# Fitting a nanobody to a PIN domain

A surface that mixes nonpolar side chains with charges of both signs poses a double problem. A binder has to cover the nonpolar parts closely, while compensating any charged group that it deprives of water. The site considered here, on a PIN domain-containing protein from an unclassified Thiomonas, was of this kind.

Target sequence: MSEGWVLDSNVVLDWLVFNDASMHEPAARLRAGHARWLICPAMRVELEDVVTRPAFARRGDFGAALRALFDTRAQLLADPTTDARLRCRDVDDQVFVDLALQHRAALLLTRDRALLELAPQAAARGLRIARPDALAPIR

The binder was a nanobody (VHH) of 114 residues, with the starting sequence: QVQLVESGGGLVQVGGSLRLSCVVSGSSSPFYVAGWYRQAPGKRREMVADILINGSPSYAGSVKGRFTISRDNAKKTSYLQMNNVKPEDTGVYYCRLERRSSYWGQGTQVTVSS

Folding the sequences together gives this model.
């Protein structure tokens, strides 16, 4: 079975809104079914709120695109319970690491320093925490 | 606790330039949006410019071509460079930042004189 991936909200924005080059390889693997994008209601609610704010709305109607992306590319799981095994110093980012550990995700993609500094401890538990551009192209 | 401090306001002559800064403290993560708004006496607060976390800027029509917004995510700072200022640019300028919540600065006065 394909491995599970968790993406922090900024990485999803890079993918959907910014079409950032760093997300081209991760997105290709998700489209090919080589990985499953794992989400929970809290993450979905945050993203739906962010993309409907005036600043984002002035640039496009990303709400519909986000809903379509969730419906076609994501596996919706329940909100995670708090796991004291790895504590993120930014409480707003705790949900990403909790979801990843509770569902044995292989990868958490992020640009946030608070999540990236957990990478050594996460690796001991089988979770890679990395930036999107750390993924090597596969051809 | 997130705190925003604006600076750089003051008196400026018509046609002149001014640079506003907004420094953020108390946040460990970058904000999705940094913006500048302004309010003239008796008027509603209006958007002047905003800039997304990736550096994509947007401007009100009245300032496009004259103002430039930028951000330095490492320094947790946003800037509004105001060039070729006009009397209608007079007002209190507010920094606004958005992540899960939205935050406002206390405002800095800009007064354009002839």
């Amino acid at each position: 079975m394909s491995e599970g991936w968790v993406l922090d909200s900024n990485v999803v924005l890079d993918w959907l809104v910014f079409n950032d080059a760093s997300m081209h390889e991760p997105a290709a693997r998700l489209r090919a079914g080589h990985a499953r994008w794992l989400i929970c209601p809290a993450m979905r609610v945050e993203l739906e709120d962010v993309v409907t704010r005036p600043a984002f709305a002035r640039r496009g109607d990303f709400g519909a695109a986000l809903r379509a992306l969730f419906d076609t590319r994501a596996q919706l799981l329940a909100d995670p319970t708090t796991d004291a095994r790895l504590r993120c110093r930014d409480v707003d980012d705790q949900v990403f690491v909790d979801l990843a550990l509770q569902h044995r995700a292989a990868l958490l993609l992020t640009r946030d320093r608070a999540l990236l500094e957990l990478a050594p401890q996460a690796a001991a538990r089988g979770l890679r925490i990395a930036r999107p551009d750390a993924l090597a192209p596969i051809r | 606790q997130v705190q925003l401090v604006e600076s750089g306001g003051g008196l400026v002559q018509v046609g002149g330039s001014l640079r506003l800064s907004c420094v953020v403290s108390g946040s460990s993560s970058p904000f999705y949006v940094a913006g500048w708004y302004r309010q003239a006496p008796g008027k509603r607060r209006e958007m002047v410019a905003d800039i997304l976390i990736n550096g994509s800027p947007s401007y009100a029509g009245s300032v496009k071509g004259r103002f430039t917004i930028s951000r330095d995510n490492a320094k947790k700072t946003s800037y509004l460079q105001m060039n070729n200022v006009k009397p209608e640019d007079t007002g209190v300028y507010y920094c606004r930042l958005e992540r899960r919540s939205s935050y406002w600065g206390q405002g800095t006065q800009v007064t354009v004189s002839s």

Residues are numbered sequentially along each chain, without an antibody numbering scheme. All structures and outcomes were computed rather than measured, and real binding may differ.

In the starting model, the binder's CDR1 and CDR2 loops lay against target residues L13, F18, V50, A55 and F56. CDR2 also met the target's basic R58 and R59, while CDR3 reached acidic target residues including E46, D92 and D93. Each variant was made from the best design so far.

## CDR2 against target F18 and R59

Compared with the starting design, the binder carrying L to V at position 52 showed essentially no change in predicted affinity. Valine reached the same target residues as leucine: F18, A55, F56 and R59. A slightly smaller branched side chain apparently covered this surface adequately, but it offered no advantage, and leucine stayed.

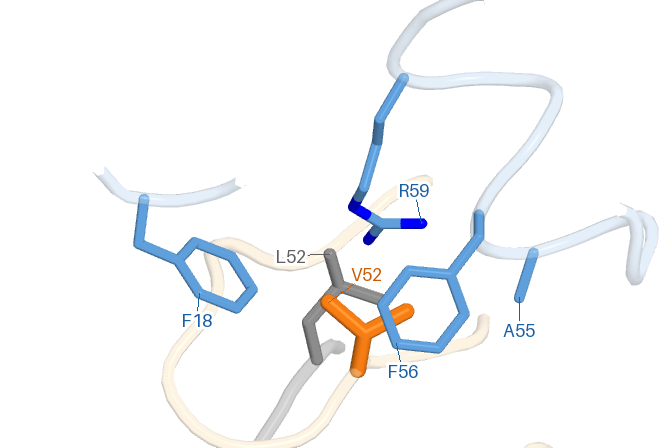
L to V at position 52 is shown beside target F18, A55, F56 and R59, with the old side chain gray, the new one orange and target residues blue. Each close-up shows one of several predicted models, with close polar atoms joined by dashes; the text counts only contacts that most of the models share.

The mutation of L to W at position 52 gave worse predicted binding than the starting design. Tryptophan kept target F18 and R59 but exchanged A55 and F56 for V17 and F62. Binder Y32 also lost its hydrogen bond to target E46 and its contact with F56, suggesting that the large ring disturbed the surrounding fit.

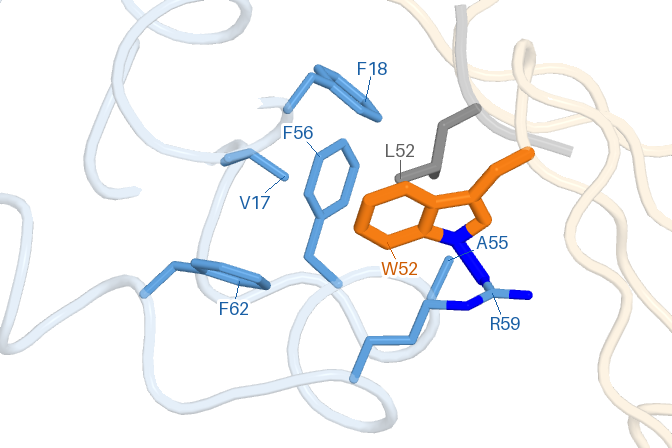
L to W at position 52 is shown with target V17, F18, A55, F56, R59 and F62.

After I to S at position 53, modelled binding moved upward. Isoleucine had rested against target N10 and F18, whereas serine only grazed F18. Elsewhere, binder S28 and S29 engaged target D112, S29 gave up hydrogen bonds to D90 and D93, and binder D50 gained a backbone hydrogen bond with target R59. The benefit may have come from this resettling, since serine's own contacts did not explain it. The mutation was carried forward.

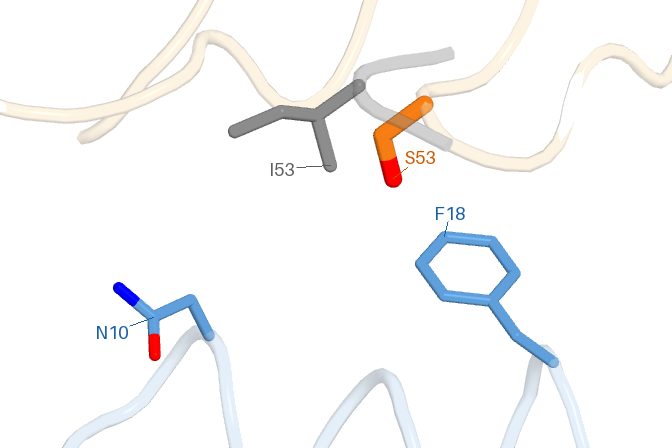
I to S at position 53 is shown with target N10 and F18.

The variant combining D to S at position 50 with L to A at position 52 was predicted to be less able to bind than the best design so far. D50 had formed salt bridges with target R58 and R59, but serine scarcely reached R59. Alanine retained target F18 and lost F56 and R59. Charge pairing and nonpolar coverage were removed together, so their costs could not be separated.

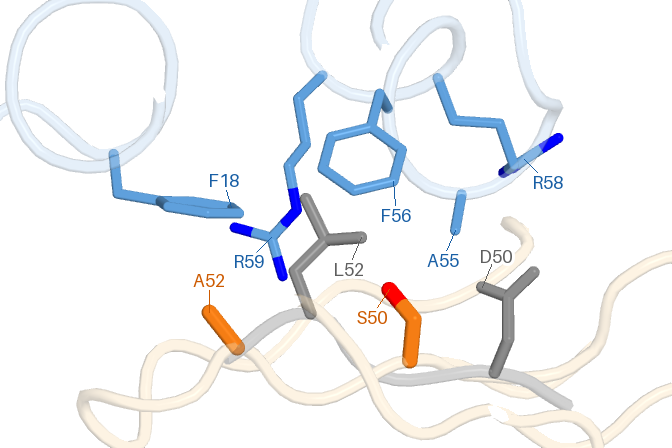
D to S at position 50 and L to A at position 52 are shown with target F18, A55, F56, R58 and R59.

## The contacts of CDR1 and CDR3

The binder carrying S to H at position 28 and V to F at position 33 showed a loss of predicted affinity against the best design so far. S28 had hydrogen-bonded to target D112 and, backbone to backbone, to R113; histidine bonded to R89 instead. At position 33, valine had touched target A55 and F56, whereas the larger phenylalanine touched only A55. Either change could have been responsible.

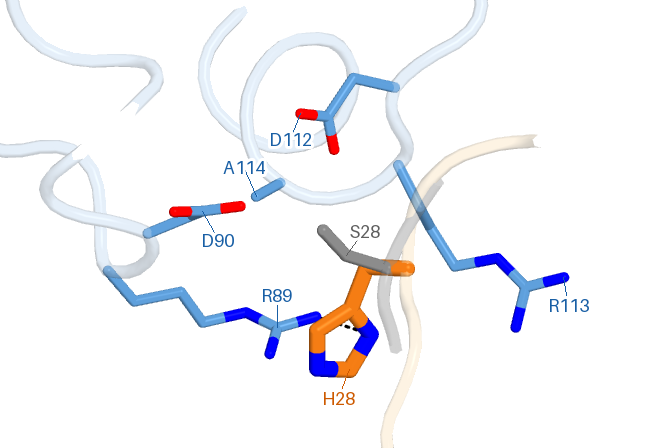
S to H at position 28 is shown with target R89, D90, D112, R113 and A114.

S to L at position 28 gave predicted binding about equivalent to that of the best design so far, and serine was retained. Like histidine, leucine abandoned target D112 and R113 and lay against R89. Serine's hydrogen bonds therefore seemed replaceable, which cast suspicion on position 33 in the preceding variant, although histidine was not tested alone.

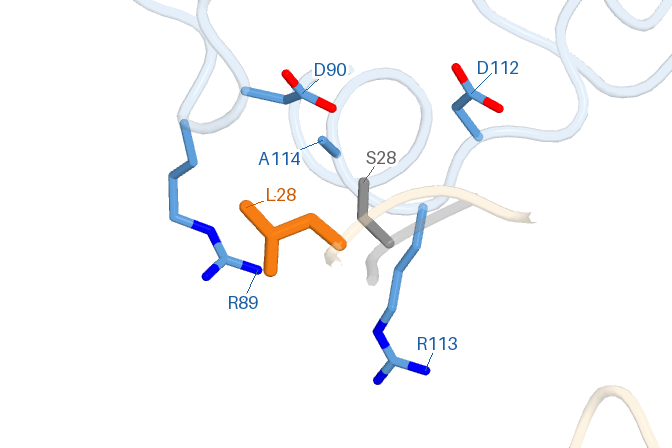
S to L at position 28 is shown with target R89, D90, D112, R113 and A114.

With Y to F at position 32 and R to F at position 100, modelled binding moved downward. F32 preserved tyrosine's contacts with target N10, L13, V50 and F56. F100 lay against target S9, E46 and F96, but could not replace arginine's salt bridges with D8, E46 and D93. Removing a positive charge from this acidic cluster was the likelier cause, though neither mutation was isolated.

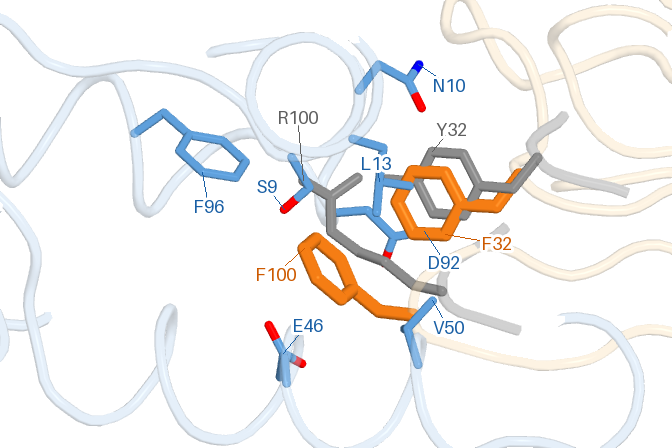
Y to F at position 32 and R to F at position 100 are shown with target S9, N10, L13, E46, V50, D92 and F96.

## The charged surfaces facing CDR2 and CDR3

The variant with S to R at position 53 and S to D at position 56 was predicted to be better able to bind than the best design so far. Where serine had only brushed target F18, binder R53 lay against that ring and formed salt bridges with target D14 and D20, despite approaching the positive R111. D56 kept the backbone hydrogen bond to target R59 and added a salt bridge with it. Each new charge thus found an opposite partner, a plausible source of the gain, and both mutations were carried forward.

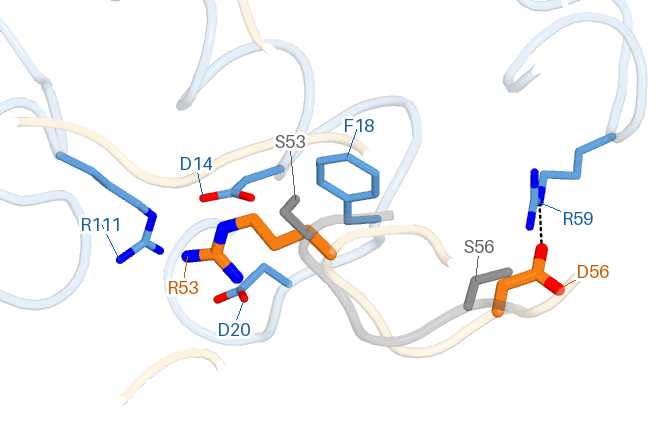
S to R at position 53 and S to D at position 56 are shown with target D14, F18, D20, R59 and R111.

Compared with this new best design, the binder carrying R to K at position 100 showed no appreciable change in predicted affinity. Lysine kept the salt bridge with target E46, lost those with D8 and D93, and hydrogen-bonded to the backbone of D92. A positive charge near E46 appeared to matter more than arginine's wider network. Arginine remained in place.

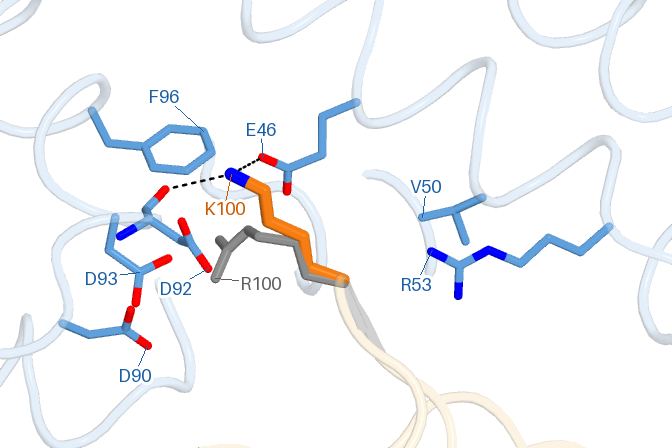
R to K at position 100 is shown with target E46, V50, R53, D90, D92, D93 and F96.

D to Q at position 50 gave far worse predicted binding than the best design so far. Aspartate had paired with target R58 and R59 and made a backbone hydrogen bond with R59, whereas glutamine merely touched A55. Binder M47 also lost target R58, and binder R53 lost D20. New hydrogen bonds from CDR1 did not compensate. A neutral amide, although polar, was apparently a poor substitute for a carboxylate beside these arginines.

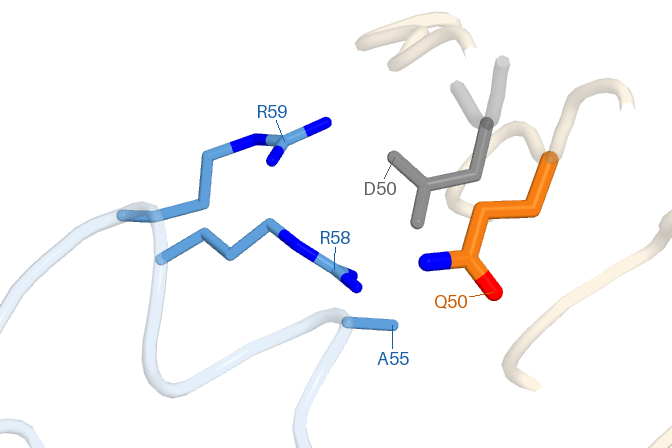
D to Q at position 50 is shown with target A55, R58 and R59.

## The nonpolar patch around target F56

After Y to I at position 32, modelled binding fell below that of the best design so far. Isoleucine still met target N10, L13, F18 and F56 but no longer reached V50, and the salt bridge from binder R53 to target D20 disappeared. Nonpolar character alone seemed insufficient, perhaps because spanning the patch took the length of an aromatic side chain.

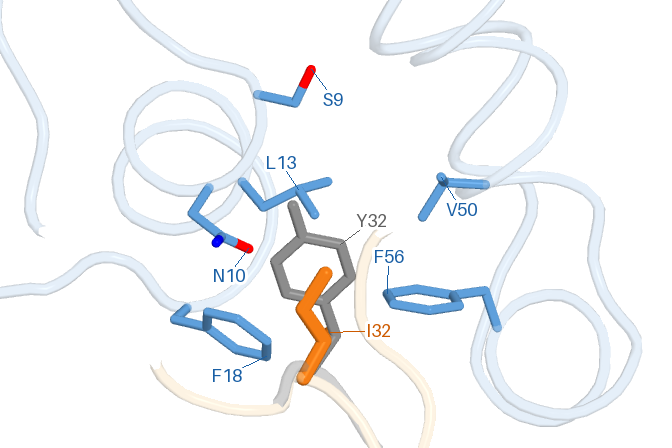
Y to I at position 32 is shown with target S9, N10, L13, F18, V50 and F56.

The mutation of V to Y at position 33 was predicted to leave the nanobody less able to bind. Like phenylalanine earlier, tyrosine kept target A55 but lost F56, and here binder M47 also parted from target R58. Both aromatic replacements reached less of the patch than valine, suggesting a space better suited to a compact side chain.

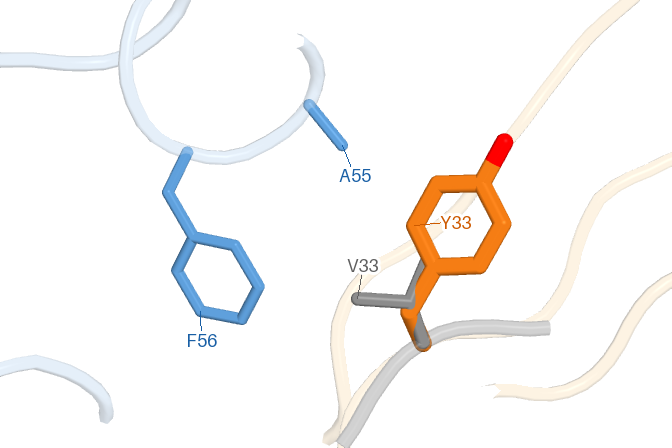
V to Y at position 33 is shown with target A55 and F56.

## Along the CDR1 and CDR2 loops

Against the best design so far, the binder carrying S to R at position 27 and I to N at position 51 showed a large loss of predicted affinity. Position 27 lost its backbone hydrogen bond to target R113 and brought a positive charge near R89, while binder S28 and S29 let go of target D112. Position 51 had little contact with target R59 in either form. Repulsion may have displaced CDR1, or asparagine may have unsettled the nanobody's own packing.

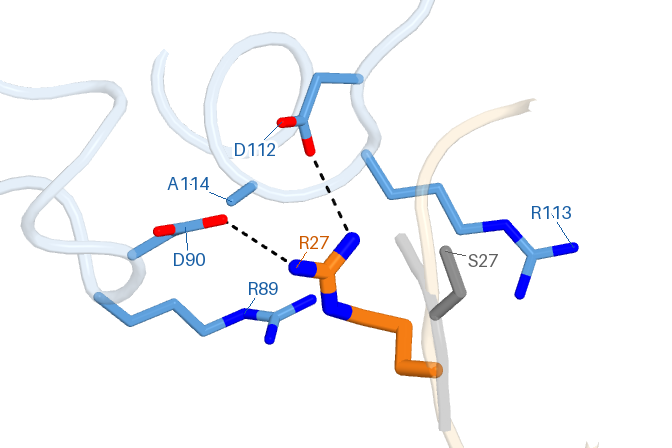
S to R at position 27 is shown with target R89, D90, D112, R113 and A114.

D to N at position 56 left predicted binding about equal to that of the best design so far, which kept its aspartate. Asparagine preserved the backbone hydrogen bond to target R59 but lost the salt bridge and side-chain packing. This charge therefore appeared dispensable, hinting that binder R53 had supplied more of the earlier joint gain.

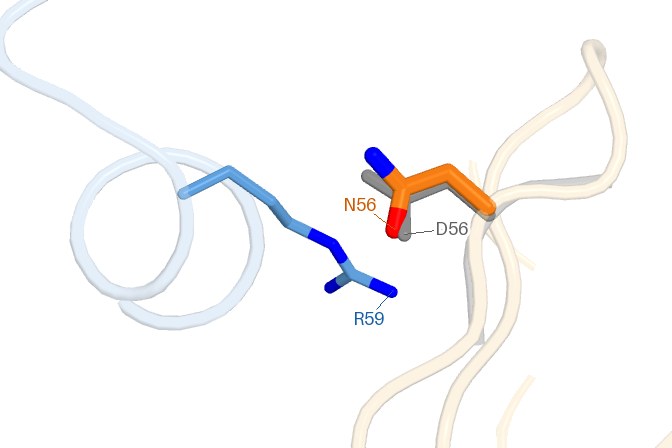
D to N at position 56 is shown with target R59.

With S to Y at position 27 and Y to K at position 32, modelled binding dropped steeply. Y27 lost the backbone hydrogen bond to target R113 and found no lasting partner. K32 hydrogen-bonded to target N10 and still lay along L13, V50 and F56, but lost F18. Placing a charge in nonpolar surroundings was probably costly, although position 27 could also have contributed.

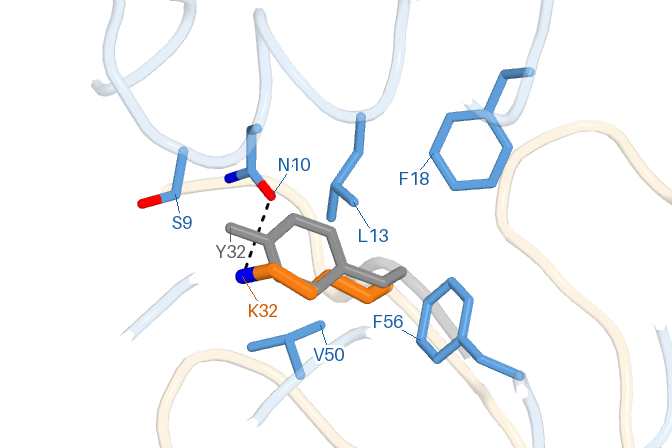
Y to K at position 32 is shown with target S9, N10, L13, F18, V50 and F56.

The variant with P to D at position 30 and R to S at position 53 was predicted to be far less able to bind than the best design so far. Proline had rested against target R111, whereas aspartate made no persistent contact. Serine gave up the salt bridges with target D14 and D20, and binder S28 lost its bonds to target D112 and R113. A more flexible CDR1 and lost charge pairing were both plausible causes.

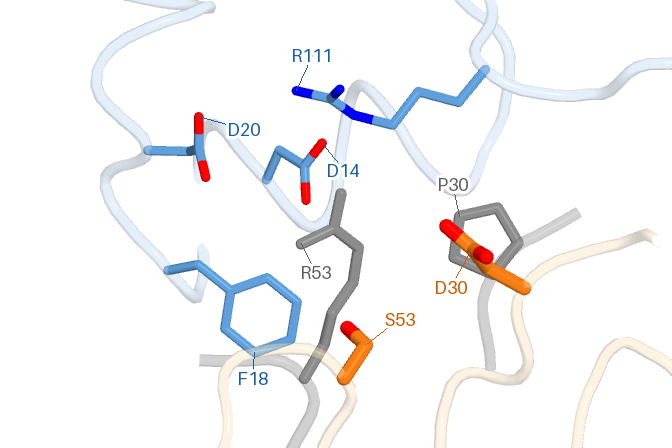
P to D at position 30 and R to S at position 53 are shown with target D14, F18, D20 and R111.

The binder carrying P to D at position 30 and R to I at position 53 also showed a large loss of predicted affinity against the best design so far. Isoleucine maintained contact with target F18 but could not pair with D14 or D20. D30 sat near the like charge of target D112, from which binder S28 and S29 detached. Covering F18 was apparently not enough to rescue the design, but the cost of D30 alone remained unknown.

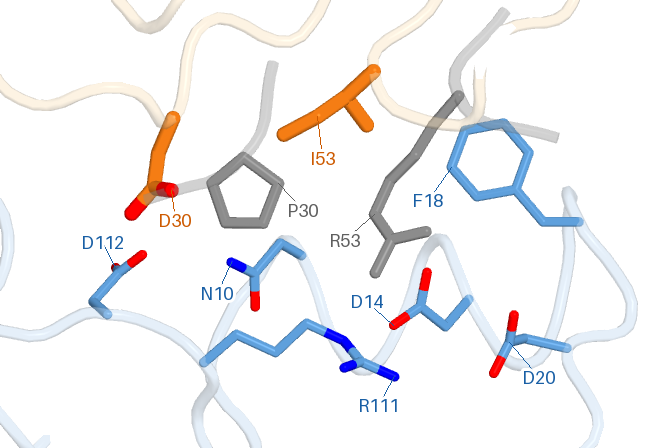
P to D at position 30 and R to I at position 53 are shown with target N10, D14, F18, D20, R111 and D112.

## The interface as a whole

The best design overall differed from the start by I to R at position 53, reached by way of serine, and S to D at position 56. Its predicted binding was far better than that of the starting design, and its interface was modelled with confidence.

Final sequence: QVQLVESGGGLVQVGGSLRLSCVVSGSSSPFYVAGWYRQAPGKRREMVADILRNGDPSYAGSVKGRFTISRDNAKKTSYLQMNNVKPEDTGVYYCRLERRSSYWGQGTQVTVSS

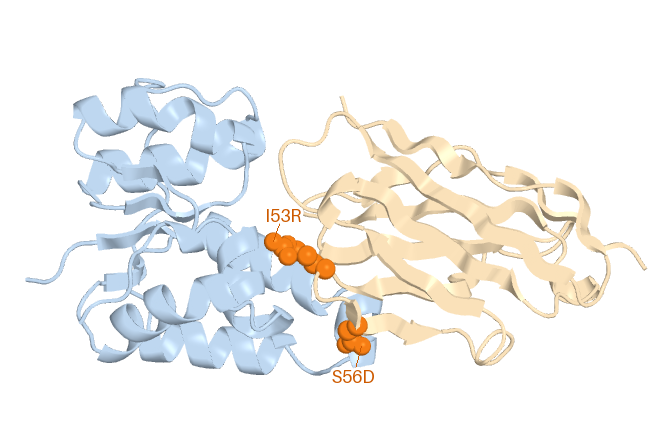
The whole final complex is shown with the target pale blue, the binder pale orange and the side chains changed at positions 53 and 56 as orange spheres.

The predictions favored a binder that combined fitted nonpolar side chains with complementary charges. The clearest preference was for aspartate at binder position 50, facing target R58 and R59. Arginine at binder position 53 suited target D14, F18 and D20, although that evidence came from paired mutations. Position 100 accepted arginine or lysine opposite target E46. Over the nonpolar patch, the predictions favored tyrosine at position 32, compact valine at 33, and leucine or valine at 52. Positions 28 and 56 were more forgiving, tolerating leucine and asparagine respectively.

The changes to avoid, by these predictions, were neutralizing position 50, shortening position 32 to isoleucine, and placing large rings at 33 or 52. Paired mutations argued more tentatively for keeping binder S27, P30 and I51, keeping charge out of position 32, and preserving the positive charges at 53 and 100.